The target, a pyridoxamine 5'-phosphate oxidase family protein from Thermoleophilia: MSEEPKLPWEHVERRLRNSRSYWISTTRADGRPHAMPVWGVWRDGSLWFGTGQTSQKGRNLAAQPYVVAHLESADDVTILEGEVEIVRDPAVADPVLAAYAEKFSMDAREAGFDLASETGGALYRLTPMIVHAWLEGAFEQTQSRWEPPPR

The starting design, a 76-residue minibinder: SNMTVREQVKAILAELVARLDALPGDEPGDEEKLRLIEEAARQIEEMLAAATDPADRAAAKGGLLILDHIQVSFVQ

Here is the predicted structure of the unmutated complex.
């Protein structure tokens, strides 16, 4: 029986909302890990980010969509495990692109998004299935795991 | 009519992105992506070297930072 999370979920969501960059770990075709930072937004219970479909991480995601993403800090830890999908429906994507534009002060085309392109910059959605969080130095008092995270 | 440095940088980046969108994710394709990014960087660096107005210099420097992000996004 897993213990109840000791950190409030709002702590995790605040950290996710307030971060500009996210580390994303993907799996190459030969099984070797690949890690790169991406710009993203946290909303609707998901981490949304953009990258080119033909980049190394884009190719990795097309072959195997399960990933780990995490924030920069090893002191205030947030780790997401989940699956990634490309979102092309403007009804879903457009509000996210607007949030992205506000966050980065850059319109979607400047950032390289092209929702219709099968080879260019795409909008990806990471839906977390497991989340880990804790504060270093207070691990026993803060260790938290959600499966699944709250909505 | 003359385009501002900001407008020129945006045009360079928009054209670059359109060309990158068409390139494959293989070794020759990644090499070509890097070549195009380097070409765009040279254009913006020339604009920075010629610019004396602080707003123009900031626009050119901002364009170079965006190119770093584009490289990570389209190659890595």
């Amino acid at each position: 029986m897993s213990e109840e999370p000791k950190l409030p979920w709002e702590h995790v969501e605040r950290r996710l909302r307030n971060s500009r960059s996210y580390w994303i770990s993907t799996t190459r075709a030969d099984g070797r890990p690949h890690a790169m930072p991406v710009w993203g937004v946290w909303r609707d219970g998901s981490l949304w980010f953009g990258t080119g479909q033909t980049s190394q991480k884009g190719r990795n995601l097309a072959a195997q969509p399960y990933v780990v993403a995490h924030l920069e800090s090893a002191d205030d830890v947030t780790i997401l495990e989940g699956e990634v999908e490309i979102v092309r429906d403007p009804a879903v994507a457009d509000p996210v692109l607007a949030a992205y534009a506000e966050k980065f002060s850059m319109d979607a085309r400047e950032a390289g998004f092209d929702l219709a392109s099968e080879t260019g910059g795409a909008l990806y959605r990471l839906t977390p299935m497991i989340v880990h969080a804790w504060l270093e130095g207070a691990f026993e008092q803060t260790q938290s795991r959600w499966e699944p995270p709250p909505r | 009519s003359n385009m501002t440095v900001r407008e020129q940088v945006k045009a360079i980046l928009a054209e670059l992105v359109a060309r990158l969108d068409a390139l494959p994710g293989d070794e020759p394709g990644d090499e070509e992506k890097l070549r195009l990014i380097e070409e765009a960087a040279r254009q913006i660096e020339e604009m920075l070297a010629a610019a004396t107005d602080p707003a123009d210099r900031a626009a050119a420097k901002g364009g170079l930072l965006i190119l770093d992000h584009i490289q990570v996004s389209f190659v890595q």

The target site includes strand residues H34, M36, W39 and G50 to G52, helical residues Q56, K57, R59, E110 and A111, and loop residues T54, M106, G112, F113 and T119. The binder meets it with three helices, a loop and its C-terminal tail. All structures and outcomes here are computed predictions, not measurements. Each mutant is made from the baseline, the best design so far, and compared with it. Mutation positions always refer to the binder.

Problem: In which direction does V to G at position 75 push predicted binding?

Solution: Downward. V75, in helix 3, makes a backbone hydrogen bond with target Q56, whereas glycine only grazes target S55. The binder's G25 and Q76 also lose hydrogen bonds, although positions 72 to 74 gain contacts. Glycine's flexibility may loosen the end of the helix.

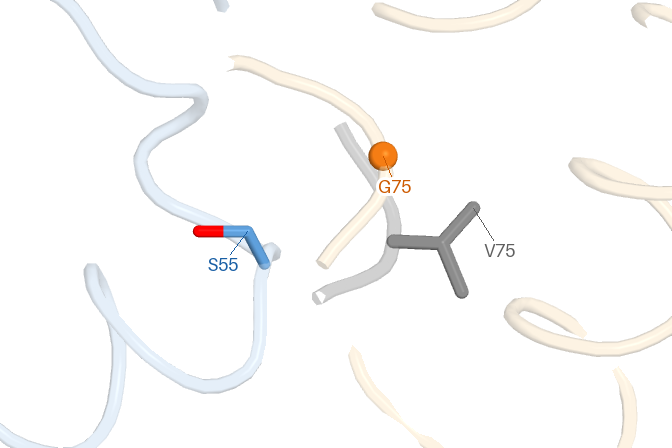
V to G at position 75 near target S55, with the old side chain in gray, the new in orange and target residues in blue. Only one of the repeated predictions is pictured each time, with dashes for its possible hydrogen bonds; the text counts only contacts that most of the models share.

Problem: What is the expected binding outcome of D to N at position 30, H to Y at 69 and V to L at 72?

Solution: Probably diminished binding. In helix 3, Y69 still packs against target W39, and L72 keeps the backbone hydrogen bond to target K57. In helix 2, neutral N30 gives up the salt bridge to target R59. That is a plausible cause, but no mutation is isolated.

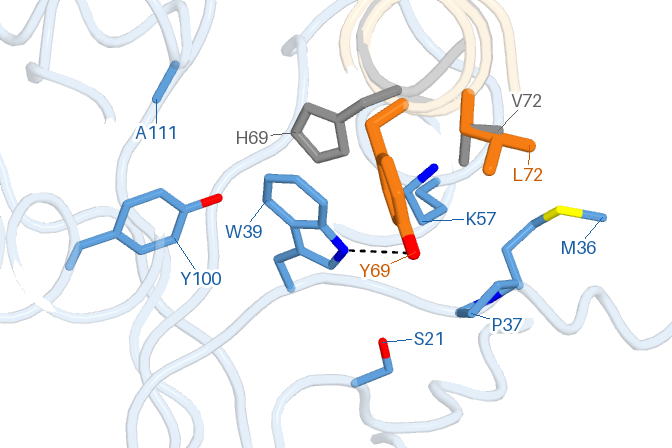
H to Y at position 69 and V to L at 72, with target M36, P37, W39 and K57.

Problem: Is G to Y at position 25 a predicted binding upgrade over the baseline?

Solution: No, it's a large downgrade. G25 lies in the loop after helix 1, where its backbone hydrogen-bonds to target R59. With tyrosine, the binder cannot be placed reliably on the target. The loop may need glycine's small size or unusual backbone freedom.

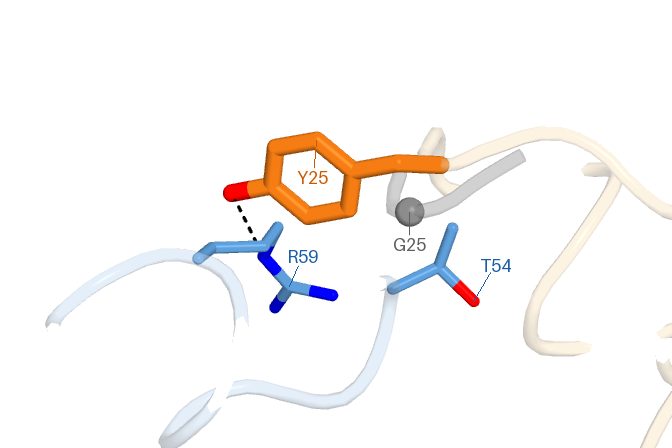
G to Y at position 25, with target T54 and R59.

Problem: Is it correct to say that S to F at position 73 outperforms the baseline in predicted binding?

Solution: Correct, and this mutant becomes the baseline. Phenylalanine keeps serine's backbone hydrogen bonds to target T51 and G52, and adds packing against target G50, T51, G52, F113, L115 and G121. Glycines leave their backbone exposed, so this helix 3 ring probably covers a surface that serine is too small to fill.

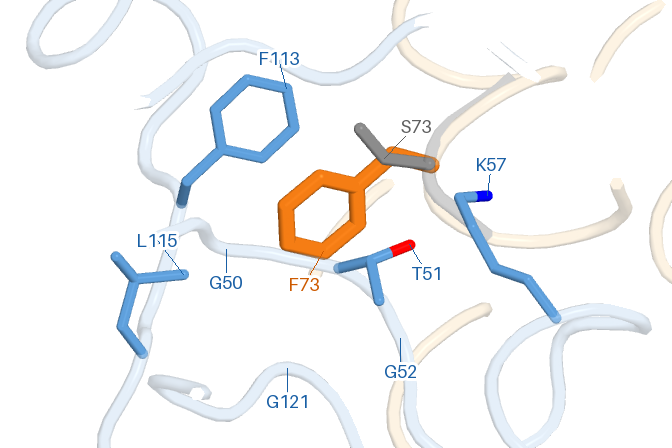
S to F at position 73, with target G50 to G52, F113, L115 and G121.

Problem: How should a mutant with D to S at position 30, I to K at 66 and F to P at 74 rank in predicted binding?

Solution: Far below the baseline, with no dependable pose. In the baseline, D30 pairs with target R59, I66 brushes target D107 and A111, and F74 packs against target F113. Proline may distort helix 3 beside F73, but the lost negative charge or the new lysine could also be responsible.

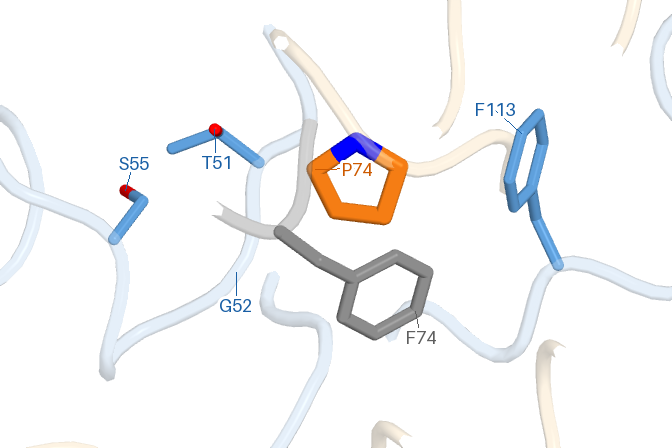
F to P at position 74, laid onto the baseline's pose, with target T51, G52, S55 and F113.

Problem: In which direction does Q to H at position 76 push predicted binding?

Solution: Upward, so H76 joins the baseline. Both versions of this terminal residue pack against target M36 and hydrogen-bond through the backbone to target H34, Q56 and K57. The unchanged contacts do not explain the gain.

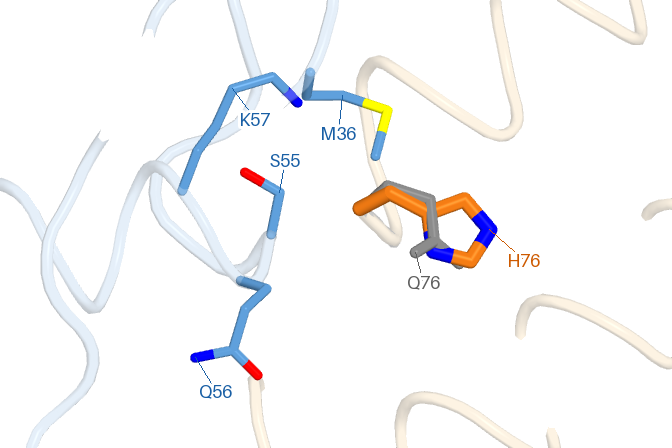
Q to H at position 76, with target M36, S55, Q56 and K57.

Problem: What is the expected binding outcome of H to F at position 76?

Solution: Probably diminished binding. Phenylalanine keeps the contacts with target H34, M36 and K57 but loses the backbone hydrogen bond to Q56. A new salt bridge from binder K10 to target E110 does not compensate. Histidine's smaller, polar ring may suit these partly polar surroundings better.

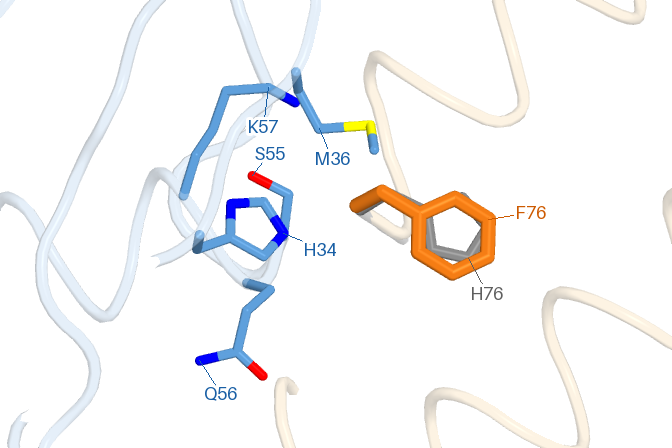
H to F at position 76, with target H34, M36, Q56 and K57.

Problem: Is D to E at position 30 a predicted binding upgrade over the baseline?

Solution: No, it's a sideways move, and D30 stays. The longer glutamate preserves the salt bridge with target R59, suggesting that either acid serves. Elsewhere, binder L23 gains a backbone hydrogen bond to target T54, while binder H76 loses its bond to target Q56.

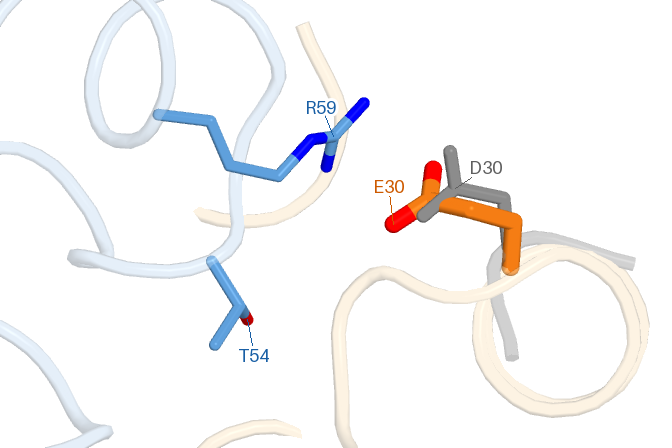
D to E at position 30, with target T54 and R59.

Problem: Is it correct to say that D to S at position 21 outperforms the baseline in predicted binding?

Solution: Incorrect; performance is on par, and the baseline stands. In helix 1, D21 hydrogen-bonds to the backbone of target G121, whereas S21 bonds through its own backbone to target T119. The exchange appears roughly even, although binder H76 again loses its bond to target Q56.

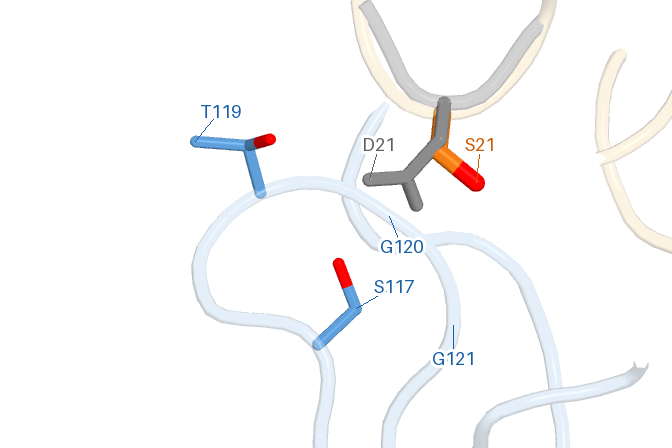
D to S at position 21, with target S117 and T119 to G121.

Problem: How should a mutant with L to V at position 23, D to N at 30 and F to W at 73 rank in predicted binding?

Solution: Far below the baseline. In the loop, V23 loses leucine's light touch on target T54, and N30 only skims target R59, without a salt bridge. W73 keeps most of phenylalanine's contacts but stops packing against target G52. Tryptophan may be too bulky, though its share of the loss is unknown.

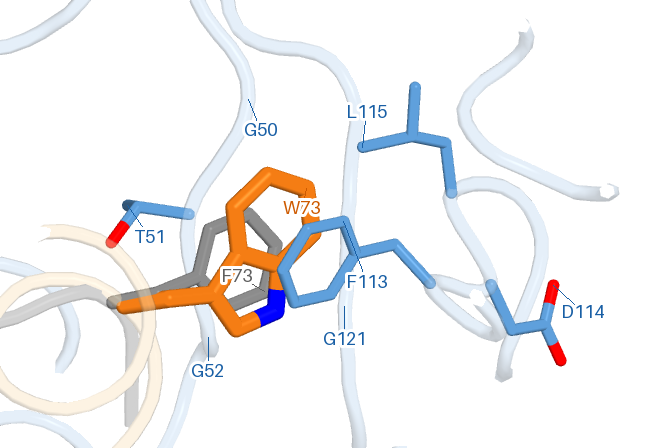
F to W at position 73, with target G50 to G52, F113, L115 and G121.

Problem: In which direction do P to E at position 24, F to N at 73 and F to I at 74 push predicted binding?

Solution: Steeply downward. E24 loses proline's faint contact with target T54. N73 leaves the ring's packing site and forms new hydrogen bonds to target W39, G50, K57 and Y100, while I74 takes over the backbone bond with target G52. The binder shifts, parting D30 from target R59 and K33 from the backbone of target T54. The new polar contacts probably cannot replace the original fit.

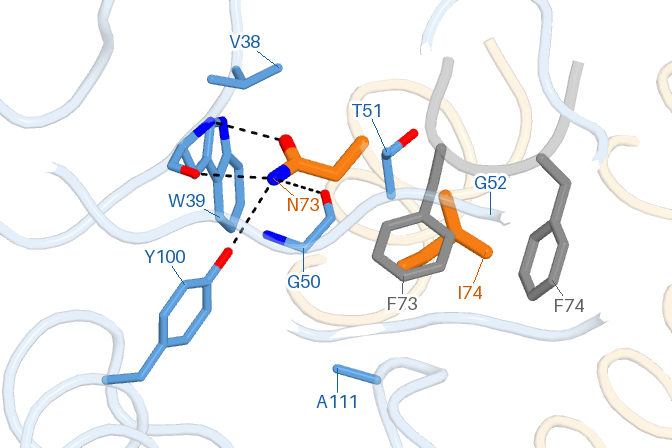
F to N at position 73 and F to I at 74, with target W39, G50 to G52 and Y100.

Problem: What is the expected binding outcome of D to S at position 21, H to F at 69 and I to H at 70?

Solution: Probably improved binding, and all three mutations enter the baseline. S21 again bonds to target T119. H69 packs against target W39 and F113, whereas F69 lies against W39, M106 and A111, a greasy patch suited to a nonpolar ring. H70 trades isoleucine's packing on target F113 for a hydrogen bond to the backbone of target E110. Binder F73 gains target A111 and G112 but releases L115. Since S21 alone makes little difference, the helix 3 pair is the likelier source of the gain.

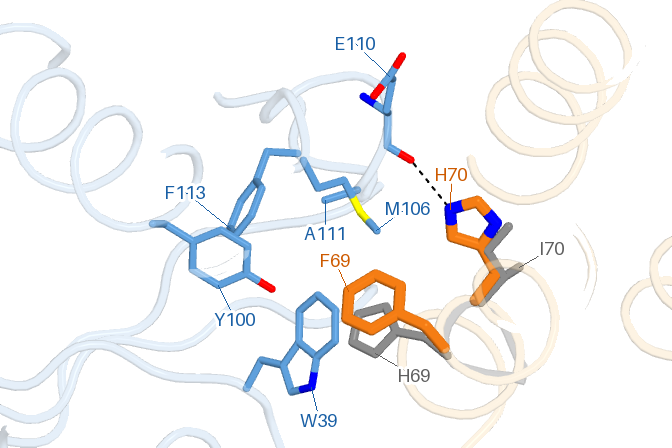
H to F at position 69 and I to H at 70, with target W39, M106, E110, A111 and F113.

Problem: Is G to D at position 25 a predicted binding upgrade over the baseline?

Solution: No, it's a downgrade. G25 now makes only glancing contact with target T54 and R59. Aspartate packs against both and bonds through its backbone to R59, but forms no salt bridge, and binder L23 loses its hydrogen bond to T54. As with tyrosine, a side chain here may disturb the loop's shape.

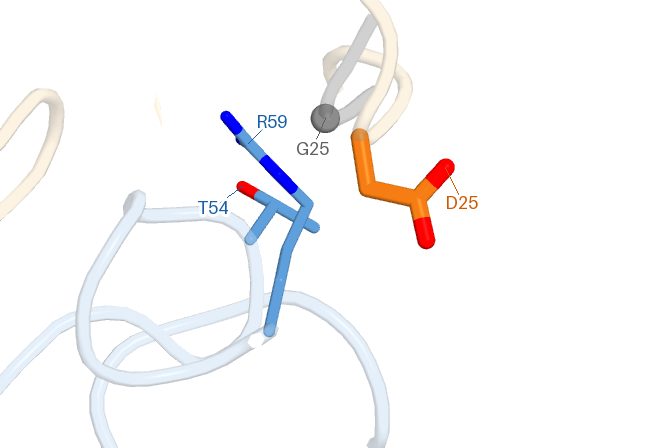
G to D at position 25, with target T54 and R59.

Problem: Is it correct to say that a mutant with V to W at position 17, K to H at 33 and V to K at 75 outperforms the baseline in predicted binding?

Solution: Incorrect; it underperforms badly and has no trustworthy pose. In the baseline, V17 of helix 1 sits lightly against target R109, E110 and G112, K33 of helix 2 hydrogen-bonds to target T54, and V75 bonds with target Q56. Crowding by tryptophan, loss of lysine's reach at 33, or a positive charge near target K57 could each contribute.

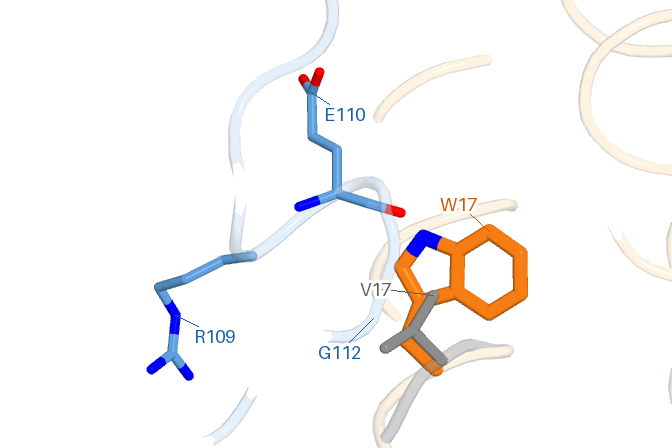
V to W at position 17, laid onto the baseline's pose, with target R109, E110 and G112.

Problem: How should A to R at position 22 rank in predicted binding?

Solution: Level with the baseline, so A22 stays. Alanine and arginine both just brush target T119. This helix 1 position seems to lie at the rim, where a long charged side chain finds no partner.

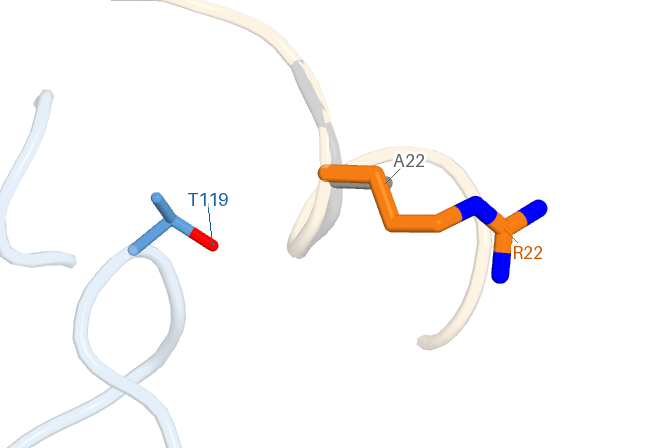
A to R at position 22, with target T119.

Problem: In which direction does H to M at position 70 push predicted binding?

Solution: Nowhere; it stays put, and H70 is retained. Methionine loses the hydrogen bond to target E110 and makes only slight contact there. That bond therefore seems dispensable, which points toward F69 in the earlier gain without proving its role.

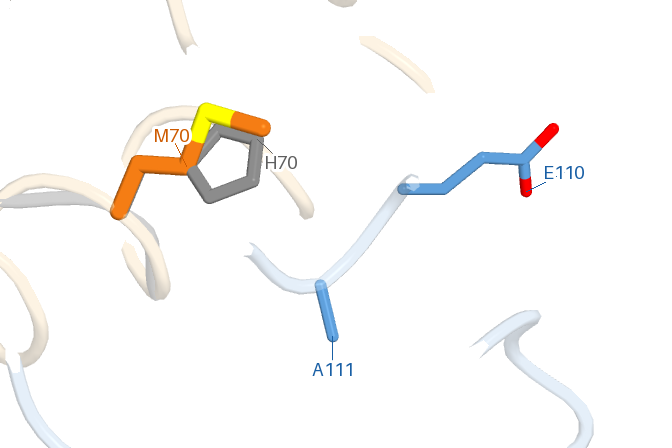
H to M at position 70, with target E110 and A111.

Problem: What is the expected binding outcome of S to R at position 21?

Solution: Probably diminished binding. Arginine keeps the backbone hydrogen bond to target T119 and adds packing and a salt bridge with target D114, but it also comes close to target R109. Repulsion between the two arginines may outweigh the new pairing.

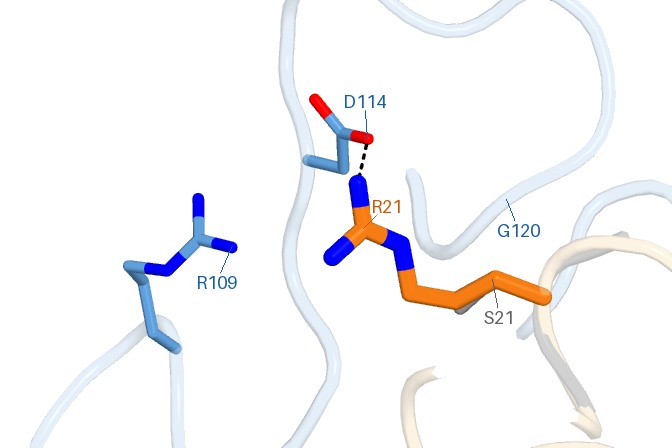
S to R at position 21, with target R109, D114 and G120.

The best design overall carries S21, F69, H70, F73 and H76. It is predicted to bind far better than the start, with a confidently modelled interface.

Its sequence: SNMTVREQVKAILAELVARLSALPGDEPGDEEKLRLIEEAARQIEEMLAAATDPADRAAAKGGLLILDFHQVFFVH

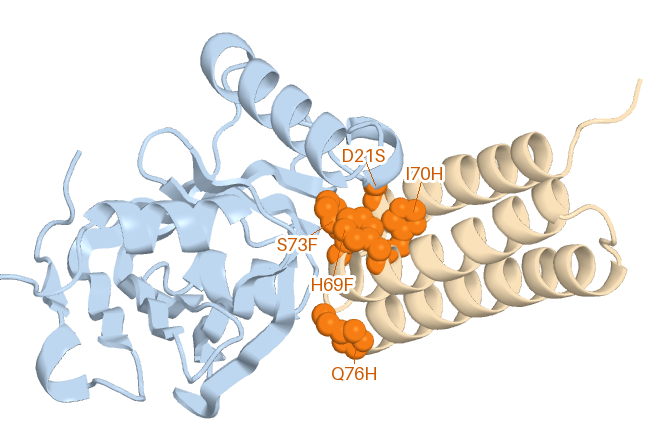
The final complex, with the target in pale blue, the binder in pale orange and side chains that differ from the start as orange spheres.

The predictions favor an interface carried by the end of helix 3. They favor phenylalanine at 73, against target G50 to G52 and F113, and probably another at 69, against target W39, M106 and A111. Histidine at 76 beats both glutamine and phenylalanine beside target M36, and the backbone of positions 72, 73, 75 and 76 supplies hydrogen bonds. Supporting contacts come from an acid at 30, facing target R59, and K33, reaching target T54. Positions 22 and 70 tolerate the alternatives tried.

The predictions favor keeping glycine at 25 and a short polar residue at 21, and avoiding glycine at 75. Replacing F73 or F74, or removing the charge at 30, also looks risky, though those setbacks come only from combined mutations. Added contacts can accompany weaker predicted binding, so judge each by what it disturbs nearby.